The starting design is a 93-residue helical minibinder. It lays helices 1 and 4 against its target, a polymerase nucleotidyl transferase domain-containing protein from Candidatus Lokiarchaeota archaeon Loki_b31. All structures and binding outcomes here come from computer prediction, and none has been tested in an experiment.

Target sequence: MQDPLIKNLLEDLESRFSGHIVSVFGIGSYFDDNLPPNWIKNDVDLVVIVDSLEYIPKQDWTEVRYEKKQVGDKGIWIGFNSVEGVKNREQFRKESFANYEWNLLDLKLQDNSALLYG

Starting design: SRRAAIRQLIRLVSYALMRLAKAVMTGEEDIDADEARELFSELKAVVMGDDEAGLVPLEAAEYDEDDDPKTRLMKDIEAFSDYLFDLNEVLRQ

Predicted structure:
């Protein structure tokens, strides 16, 4: 891994959730090498697979575990899903706001393009 | 090839759709439901205007009677995301 932004995000995740992270996938345009030249890559989207969601803090208004933050001009979205969620689309939908992340994750796995850790 | 170009279009629309879905769901970007619906319609039209769009059906989302406009939009986004995935799979083969 060569990208300092991604390296720092992964180090932070390991520091906070050591032993619980099974894998981390990059989804979305940030990790796509085949974009038109003028596509703006200002969004970073990660899916973190964990052995249990109970260790991941959640906000009061939702059961979905996610983090949103800004690093420079990059908007960072980190979604957290269980091992069962990565194996079962219906379970993933319960863990996420919508199924778009599953569809993008499945596309990236088929193209063998975005495994960042694990 | 023509199929590779369409599959790239599907990927780009999927990325834009993800940004829209996150803005609508979290309310953290200042977009109202009418603006969000208009943008969704534009993204949908980009794909649906292609001759290959008919290779798979687009299933209508199912609303509950009391769903508000943003909930209905999110259901439509979800259905269209499933359509895009299915279309890409057909074009891949």
């Amino acid at each position: 891994m060569q990208d300092p932004l991604i390296k720092n995000l992964l180090e932070d995740l390991e520091s906070r959730f050591s032993g619980h992270i099974v894998s981390v996938f990059g989804i979305g345009s940030y990790f796509d090498d085949n974009l038109p030249p003028n596509w703006i890559k200002n969004d970073v989207d990660l899916v973190v697979i964990v052995d249990s969601l109970e260790y991941i803090p959640k906000q009061d208004w939702t059961e979905v575990r996610y983090e949103k933050k800004q690093v420079g001009d990059k908007g960072i979205w980190i979604g957290f899903n269980s091992v069962e969620g990565v194996k079962n689309r219906e379970q993933f939908r319960k863990e996420s706001f919508a199924n778009y992340e599953w569809n993008l994750l499945d596309l990236k796995l088929q193209d063998n393009s975005a495994l960042l850790y694990g | 090839s023509r199929r590779a170009a369409i599959r790239q279009l599907i990927r780009l629309v999927s990325y834009a759709l993800m940004r829209l879905a996150k803005a609508v769901m979290t309310g953290e970007e200042d977009i109202d439901a009418d603006e969000a619906r208009e943008l969704f319609s534009e993204l949908k039209a980009v794909v649906m205007g292609d001759d290959e769009a008919g290779l798979v059906p687009l299933e209508a989302a199912e609303y509950d009677e009391d769903d508000d406009p943003k909930t209905r939009l999110m259901k439509d986004i979800e259905a269209f995301s499933d359509y895009l995935f299915d279309l890409n799979e057909v074009l891949r083969q």

On helix 1, the binder's Leu12 and Tyr15 rest on target loops around Trp39, while its Arg11, Arg19 and Lys22 pair with the target's Asp32, Asp43 and Asp45. On helix 4, its Asp82 pairs with the target's Arg89 and Arg93. Each candidate swaps binder residues in the running best, initially this design, and is compared with it.

The first candidate makes Arg11→Ser, Tyr15→Gln, Glu78→Arg and Arg92→Trp. Arg11 pairs with the target's Asp32, and Tyr15 hydrogen-bonds to that aspartate while nestling among the target's Gly28, Ser29, Leu35, Trp39 and Leu104. Glu78 touches the target's Asn99, and Arg92 has no lasting partner. The predicted loss is large, and the model cannot place the binder reliably. Removing a salt bridge and a well-surrounded ring together may be the cause.

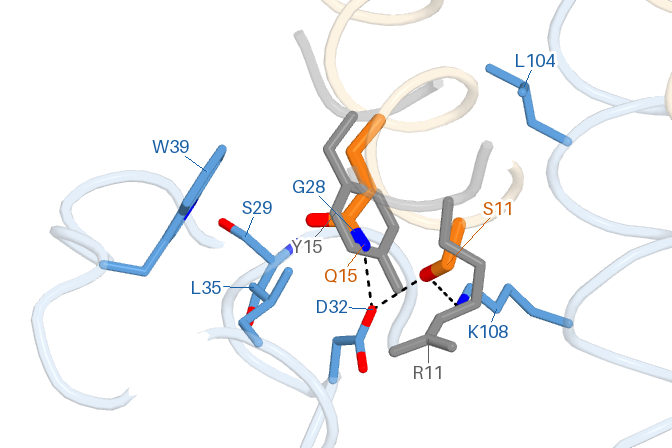
Tyr15→Gln and Arg11→Ser near the target's Asp32, Leu35 and Trp39, with old side chains gray, new ones orange and target residues blue. Dashes in these pictures mark polar contacts in a single prediction; the text follows the consensus of the predictions, so the two can differ.

Next come Gln8→Tyr and Phe85→Tyr. Gln8 hydrogen-bonds to the backbone of the target's Asn34, and Phe85 lies against the target's Asn103 and Asp106. Predicted binding is improved, and this becomes the running best. Tyr8 keeps the backbone bond and adds packing. Tyr85 hydrogen-bonds to Asp106 and also reaches the target's Arg89, Trp102 and Leu107. Either tyrosine could be responsible, since both combine a broad ring with a polar tip.

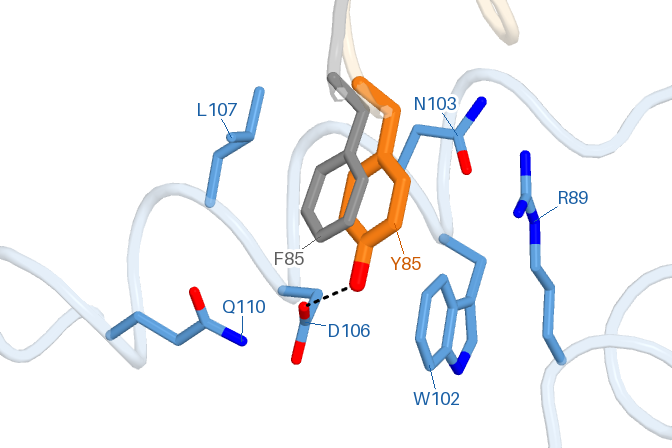
Phe85→Tyr beside the target's Arg89, Trp102, Asn103, Asp106 and Leu107.

Arg11→Lys and Ser81→Gly alter the partner of the target's Asp32 and a serine that touches its Tyr100 and bonds to its Asn103. Predicted binding is essentially unchanged, so neither swap is kept. Lys11 preserves the salt bridge and bonds to the target's Asn34 backbone, while Gly81 holds Asn103 through its own backbone. The serine side chain seems dispensable.

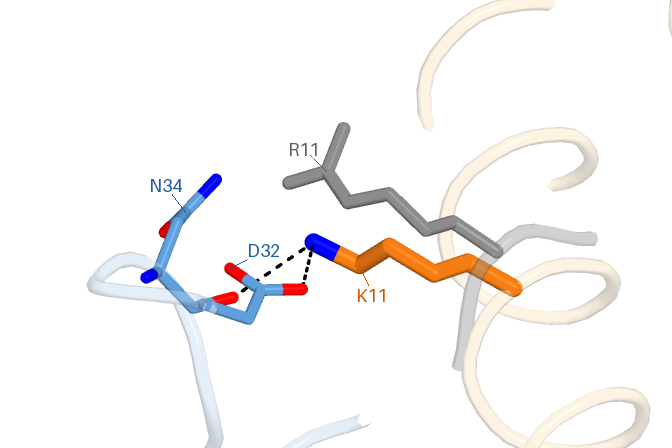
Arg11→Lys with the target's Asp32 and Asn34.

Arg7→Ile is paired with Tyr15→Leu. In the running best, Arg7 pairs with the target's Asp111, and Tyr15 hydrogen-bonds to the target's Asp32 and Lys108. This candidate comes out behind in the prediction. Ile7 finds no stable partner, and Leu15 retains part of the packing but neither hydrogen bond. The lost polar contacts at either position could explain the drop.

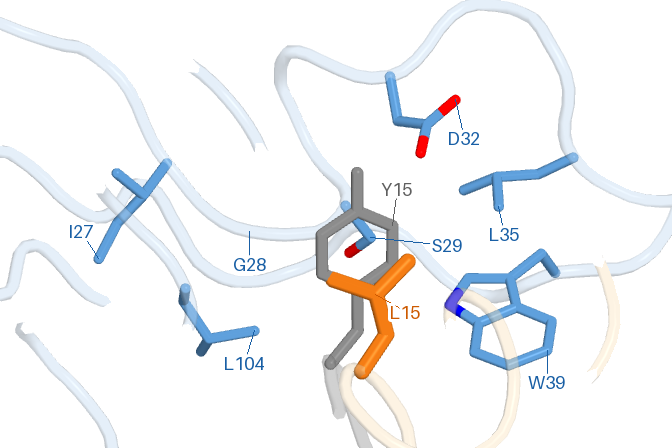
Tyr15→Leu among the target's Gly28, Ser29, Asp32, Leu35 and Trp39.

Another candidate combines Leu12→Val, Arg19→Leu, Glu78→Ala and Ser81→Arg. On the target, Leu12 covers Pro36 and Trp39, Arg19 bonds to Ser29, the Ile40 backbone and Asp43, Glu78 touches Ala98 and Asn99, and Ser81 meets Tyr100 and Asn103. By the model, it is less likely to bind. The binder shifts, Val12 no longer reaches Pro36, and the other three positions give up their polar bonds. New contacts on helix 4 apparently cannot compensate.

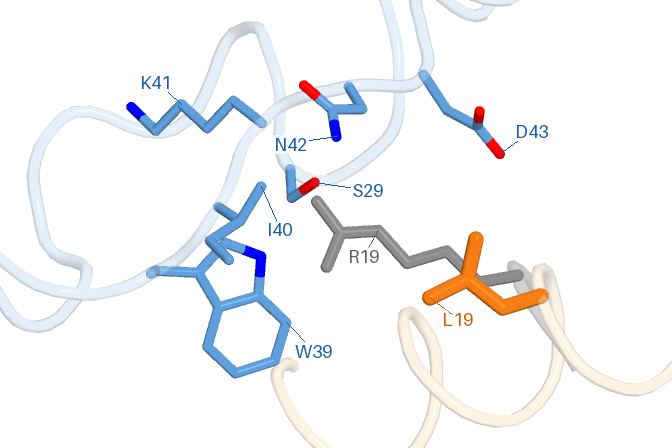
Arg19→Leu near the target's Ser29, Trp39, Ile40 and Asp43.

Tyr15→Asn, Met18→Tyr, Lys22→Ile and Glu78→Trp arrive together. Tyr15 occupies the target's loop pocket by Trp39, and Met18 touches the target's Asp45, Tyr100 and Leu104. Lys22 pairs with Asp45 and leans on the target's Trp77, while Glu78 meets its Asn99. Predicted binding is sharply reduced, with no dependable placement. Shrinking one central side chain, enlarging its neighbour and removing a charge may all contribute.

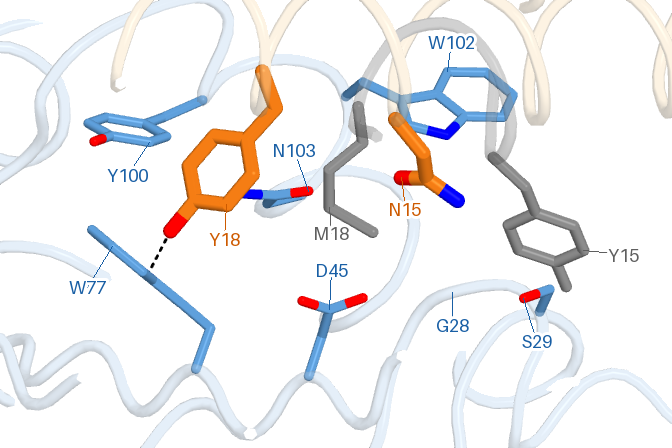
Tyr15→Asn and Met18→Tyr with the target's Gly28, Ser29, Asp45 and Tyr100.

The next swaps are Arg11→Tyr, Leu12→Thr, Lys22→Leu and Asn88→Gln. The old residues contact, in order, the target's Asp32, its Pro36 and Trp39, its Asp45 and Trp77, and its Leu107. The candidate falls far behind in the prediction, and its binding geometry is uncertain. Neither tyrosine nor leucine can form a salt bridge, which plausibly matters on this acidic surface.

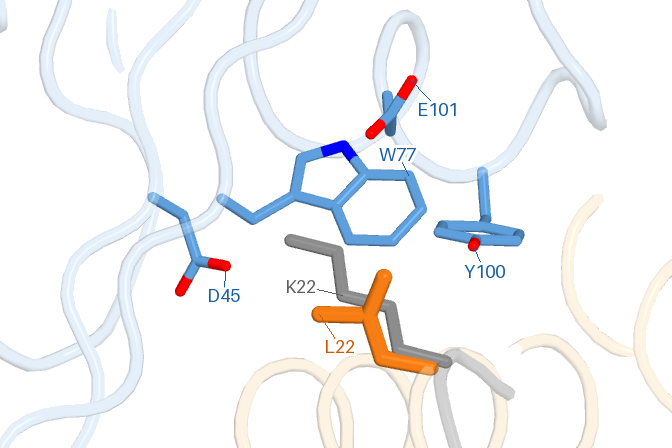
Lys22→Leu, overlaid on the earlier design's pose, by the target's Asp45, Trp77, Tyr100 and Glu101.

Tyr15→Met, Met18→Asn, Lys22→Met and Glu78→Thr change the residues facing the target's Trp39 pocket, Tyr100, Asp45 and Asn99, respectively. The model makes binding much less likely and offers no trustworthy arrangement. Methionine has reach, but it supplies neither tyrosine's hydroxyl nor lysine's charge, and asparagine is probably a poor substitute for nonpolar packing at 18.

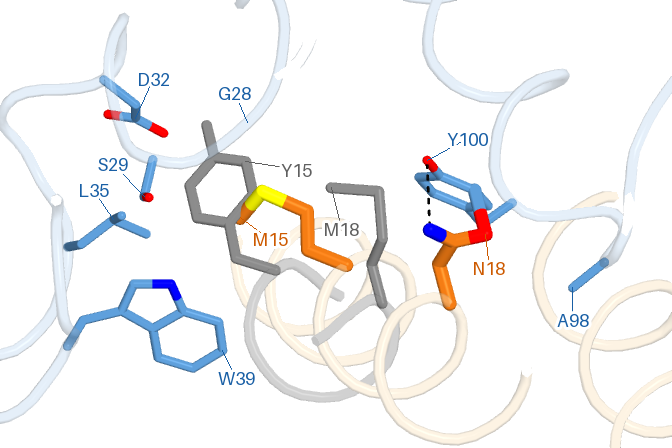
Tyr15→Met and Met18→Asn near the target's Asp32, Leu35, Trp39 and Tyr100.

Leu12→Ile and Arg19→Tyr revisit the leucine on the target's Pro36 and Trp39 and the arginine bonded to its Ser29, Ile40 and Asp43. The result is a predicted loss. Ile12, like valine earlier, touches Trp39 but misses Pro36, suggesting that branching close to the backbone fits less well. Tyr19 merely rests against Asp43, so the missing salt bridge is an equally plausible cause.

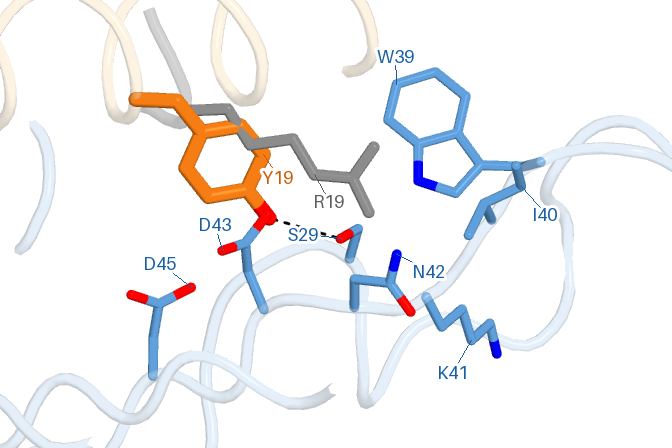
Arg19→Tyr beside the target's Ser29, Trp39, Ile40 and Asp43.

A further candidate carries Arg11→Glu, Ala16→Gly, Ser81→Lys and Asp86→Glu. Arg11 pairs with the target's Asp32 and Ser81 meets its Tyr100 and Asn103, while Ala16 and Asp86 only graze its Trp39 and Arg89. Predicted binding drops steeply, and no convincing complex emerges. Glu11 would put a negative charge against Asp32, and glycine may loosen helix 1, though neither effect is isolated.

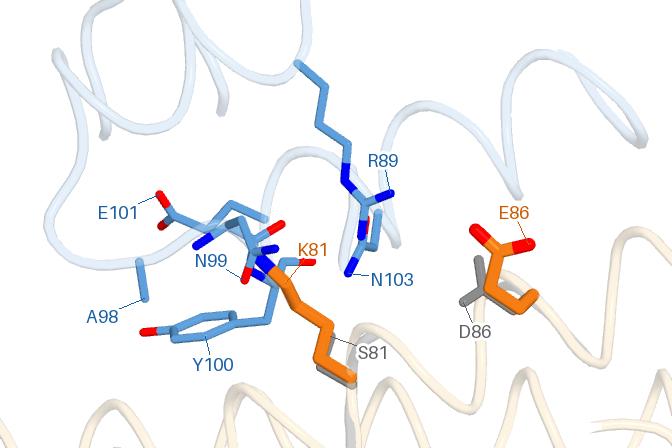
Ser81→Lys and Asp86→Glu, overlaid on the earlier design's pose, near the target's Arg89, Tyr100 and Asn103.

Tyr15→Arg and Ala16→Tyr replace the ring in the target's loop pocket and the alanine that skims its Trp39. The pair comes out far behind in the prediction. Arg15 forms salt bridges with the target's Asp32 and Asp106, and Tyr16 lies on Trp39. However, the binder moves, pulling its Leu12 off Trp39 and its Met18 off the target's Tyr100. New salt bridges seem not to repay the disturbed packing.

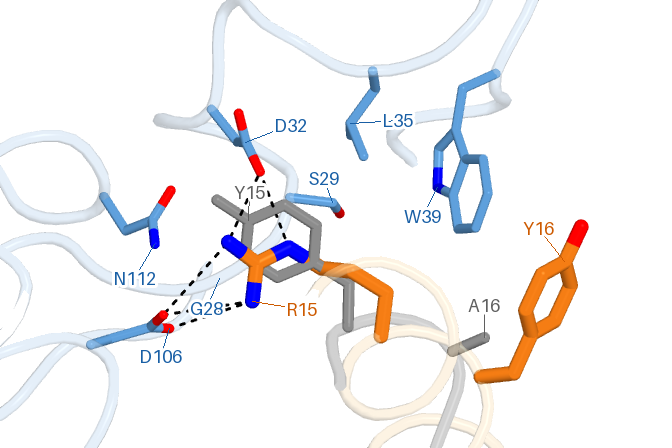
Tyr15→Arg and Ala16→Tyr with the target's Asp32, Trp39 and Asp106.

Tyr15→Trp enlarges that same ring, while Met25→Leu changes a residue lying on the target's Trp77 and Phe97. A large predicted loss follows. The binder is displaced, with Trp15 losing the target's Asp32, Leu35 and Trp39, and Leu25 keeping only Phe97. An aromatic ring alone appears insufficient at 15, where size and the hydroxyl may both count.

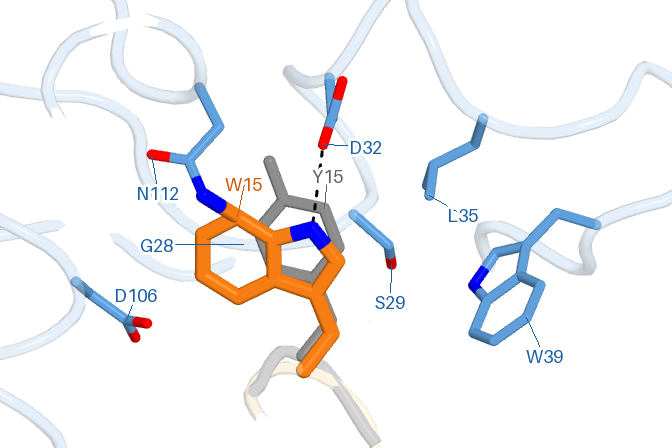
Tyr15→Trp among the target's Gly28, Ser29, Trp39 and Asp106.

Tyr8→Leu and Asn88→Asp alter the contacts with the target's Asn34 and Leu107. The prediction stays about level, and the running best stands. Leu8 only brushes Asn34, and Asp88 keeps Leu107 but sits near the target's like-charged Asp111. The binder's Lys22 gains a salt bridge to the target's Glu101, which may offset these drawbacks.

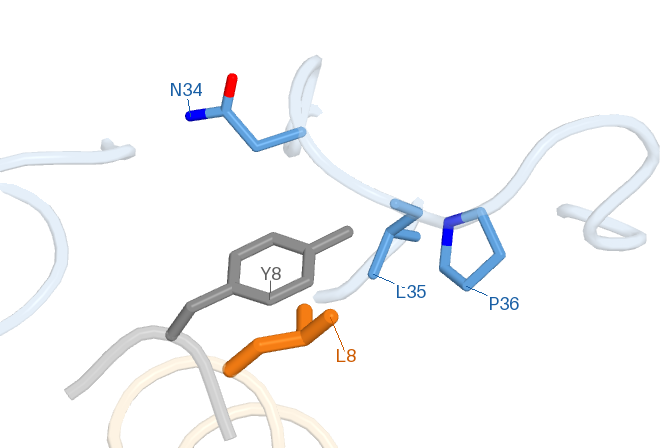
Tyr8→Leu beside the target's Asn34, Leu35 and Pro36.

Arg11→Lys, Ala16→Lys, Ser81→Gly and Asn88→Asp are then combined. The outgoing residues meet the target's Asp32, Trp39 (faintly), Tyr100 and Asn103, and Leu107, in that order. This candidate comes out ahead in the prediction and becomes the running best. Lys11 holds Asp32 and the target's Asn34 backbone, Lys16 lies against Trp39, and positions 81 and 88 largely let go. As the binder shifts, its Arg19 trades hydrogen bonds for a salt bridge to the target's Asp45, and its Thr26 reaches the target's Tyr66. The other three swaps appeared in neutral candidates, so Lys16 is a tempting explanation, but it is never tried alone.

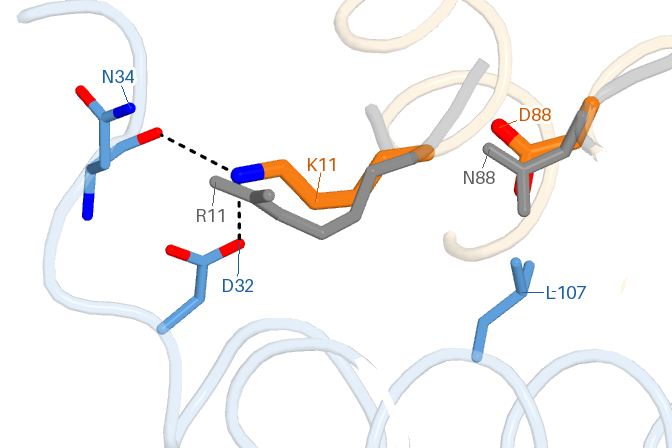
Arg11→Lys and Asn88→Asp with the target's Asp32, Asn34 and Leu107.

Tyr8→Gln, Lys16→Ala, Gly81→Ser and Tyr85→Phe restore four starting residues. On the target, Tyr8 holds Asn34, Lys16 touches Trp39, Gly81 skims Tyr100, and Tyr85 meets Arg89 and Asn103. Predicted binding is reduced. Ser81 regains its bonds to Asn103, but packing thins at 8 and 16, and the new contacts to the target's Asp45 and Tyr66 disappear. Lys11 and Asp88, both still present, apparently cannot sustain the gain.

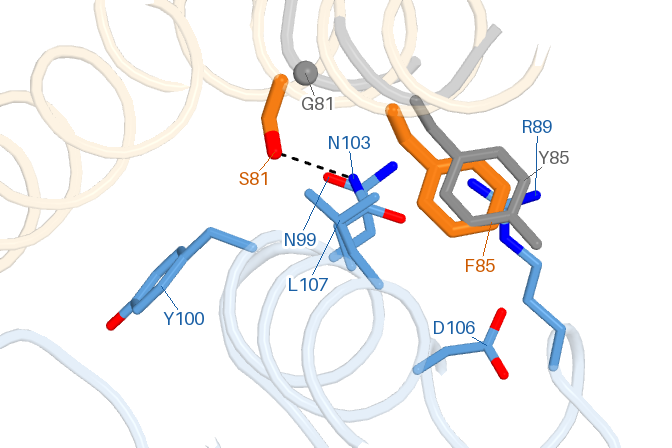
Tyr85→Phe and Gly81→Ser near the target's Arg89, Tyr100, Asn103 and Asp106.

Ser14→Thr, Tyr15→Ala, Thr26→Asn and Asp82→Glu come next. Ser14 grazes the target's Tyr100 and Tyr15 fills its loop pocket. Thr26 rests on the target's Tyr66, Trp77 and Phe97, and Asp82 pairs with its Arg89 and Arg93. By the model, binding is far less likely, and the binder has no well-defined position. Emptying the pocket is a likely cause, although the other swaps may contribute.

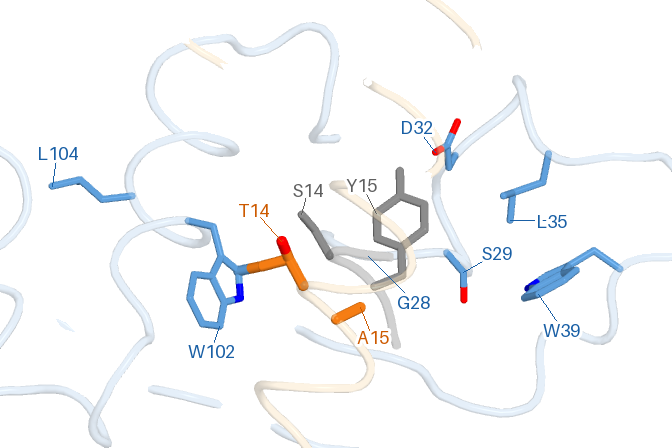
Tyr15→Ala and Ser14→Thr near the target's Asp32, Leu35, Trp39 and Leu104.

The best design overall carries Gln8→Tyr, Arg11→Lys, Ala16→Lys, Ser81→Gly, Phe85→Tyr and Asn88→Asp. Its predicted binding is improved over the start, and the model is confident of its interface.

Final design: SRRAAIRYLIKLVSYKLMRLAKAVMTGEEDIDADEARELFSELKAVVMGDDEAGLVPLEAAEYDEDDDPKTRLMKDIEAFGDYLYDLDEVLRQ

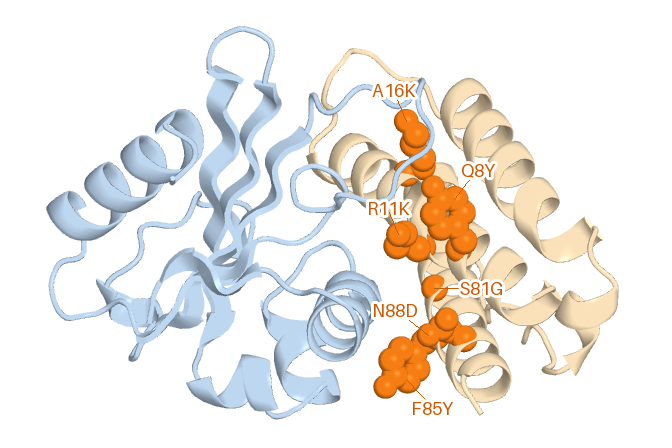
The whole final complex, with the target pale blue, the binder pale orange and side chains that differ from the start as orange spheres.

The predictions favor a binder anchored by helix 1, with Tyr15 in the target's loop pocket and bonded to its Asp32. Every candidate replacing that tyrosine falls behind in the model, though each also carries other swaps. Around it, they favor leucine at 12 for the target's Pro36 and Trp39, and positive side chains at 11, 19 and 22 for its Asp32, Asp43, Asp45 and Glu101. The binder's Met18, Met25 and Thr26 cover the target's aromatic residues, and its Asp82 meets the target's arginines, though the evidence for each is weaker.

The predicted gains come with tyrosines at 8 and 85 and a group of swaps including lysine at 16, while position 81 tolerates glycine and 88 tolerates aspartate. The model argues against neutralizing or reversing the positive charges at 11, 19 and 22, placing valine, isoleucine or threonine at 12, or giving up Tyr15 for anything tried here, larger or smaller.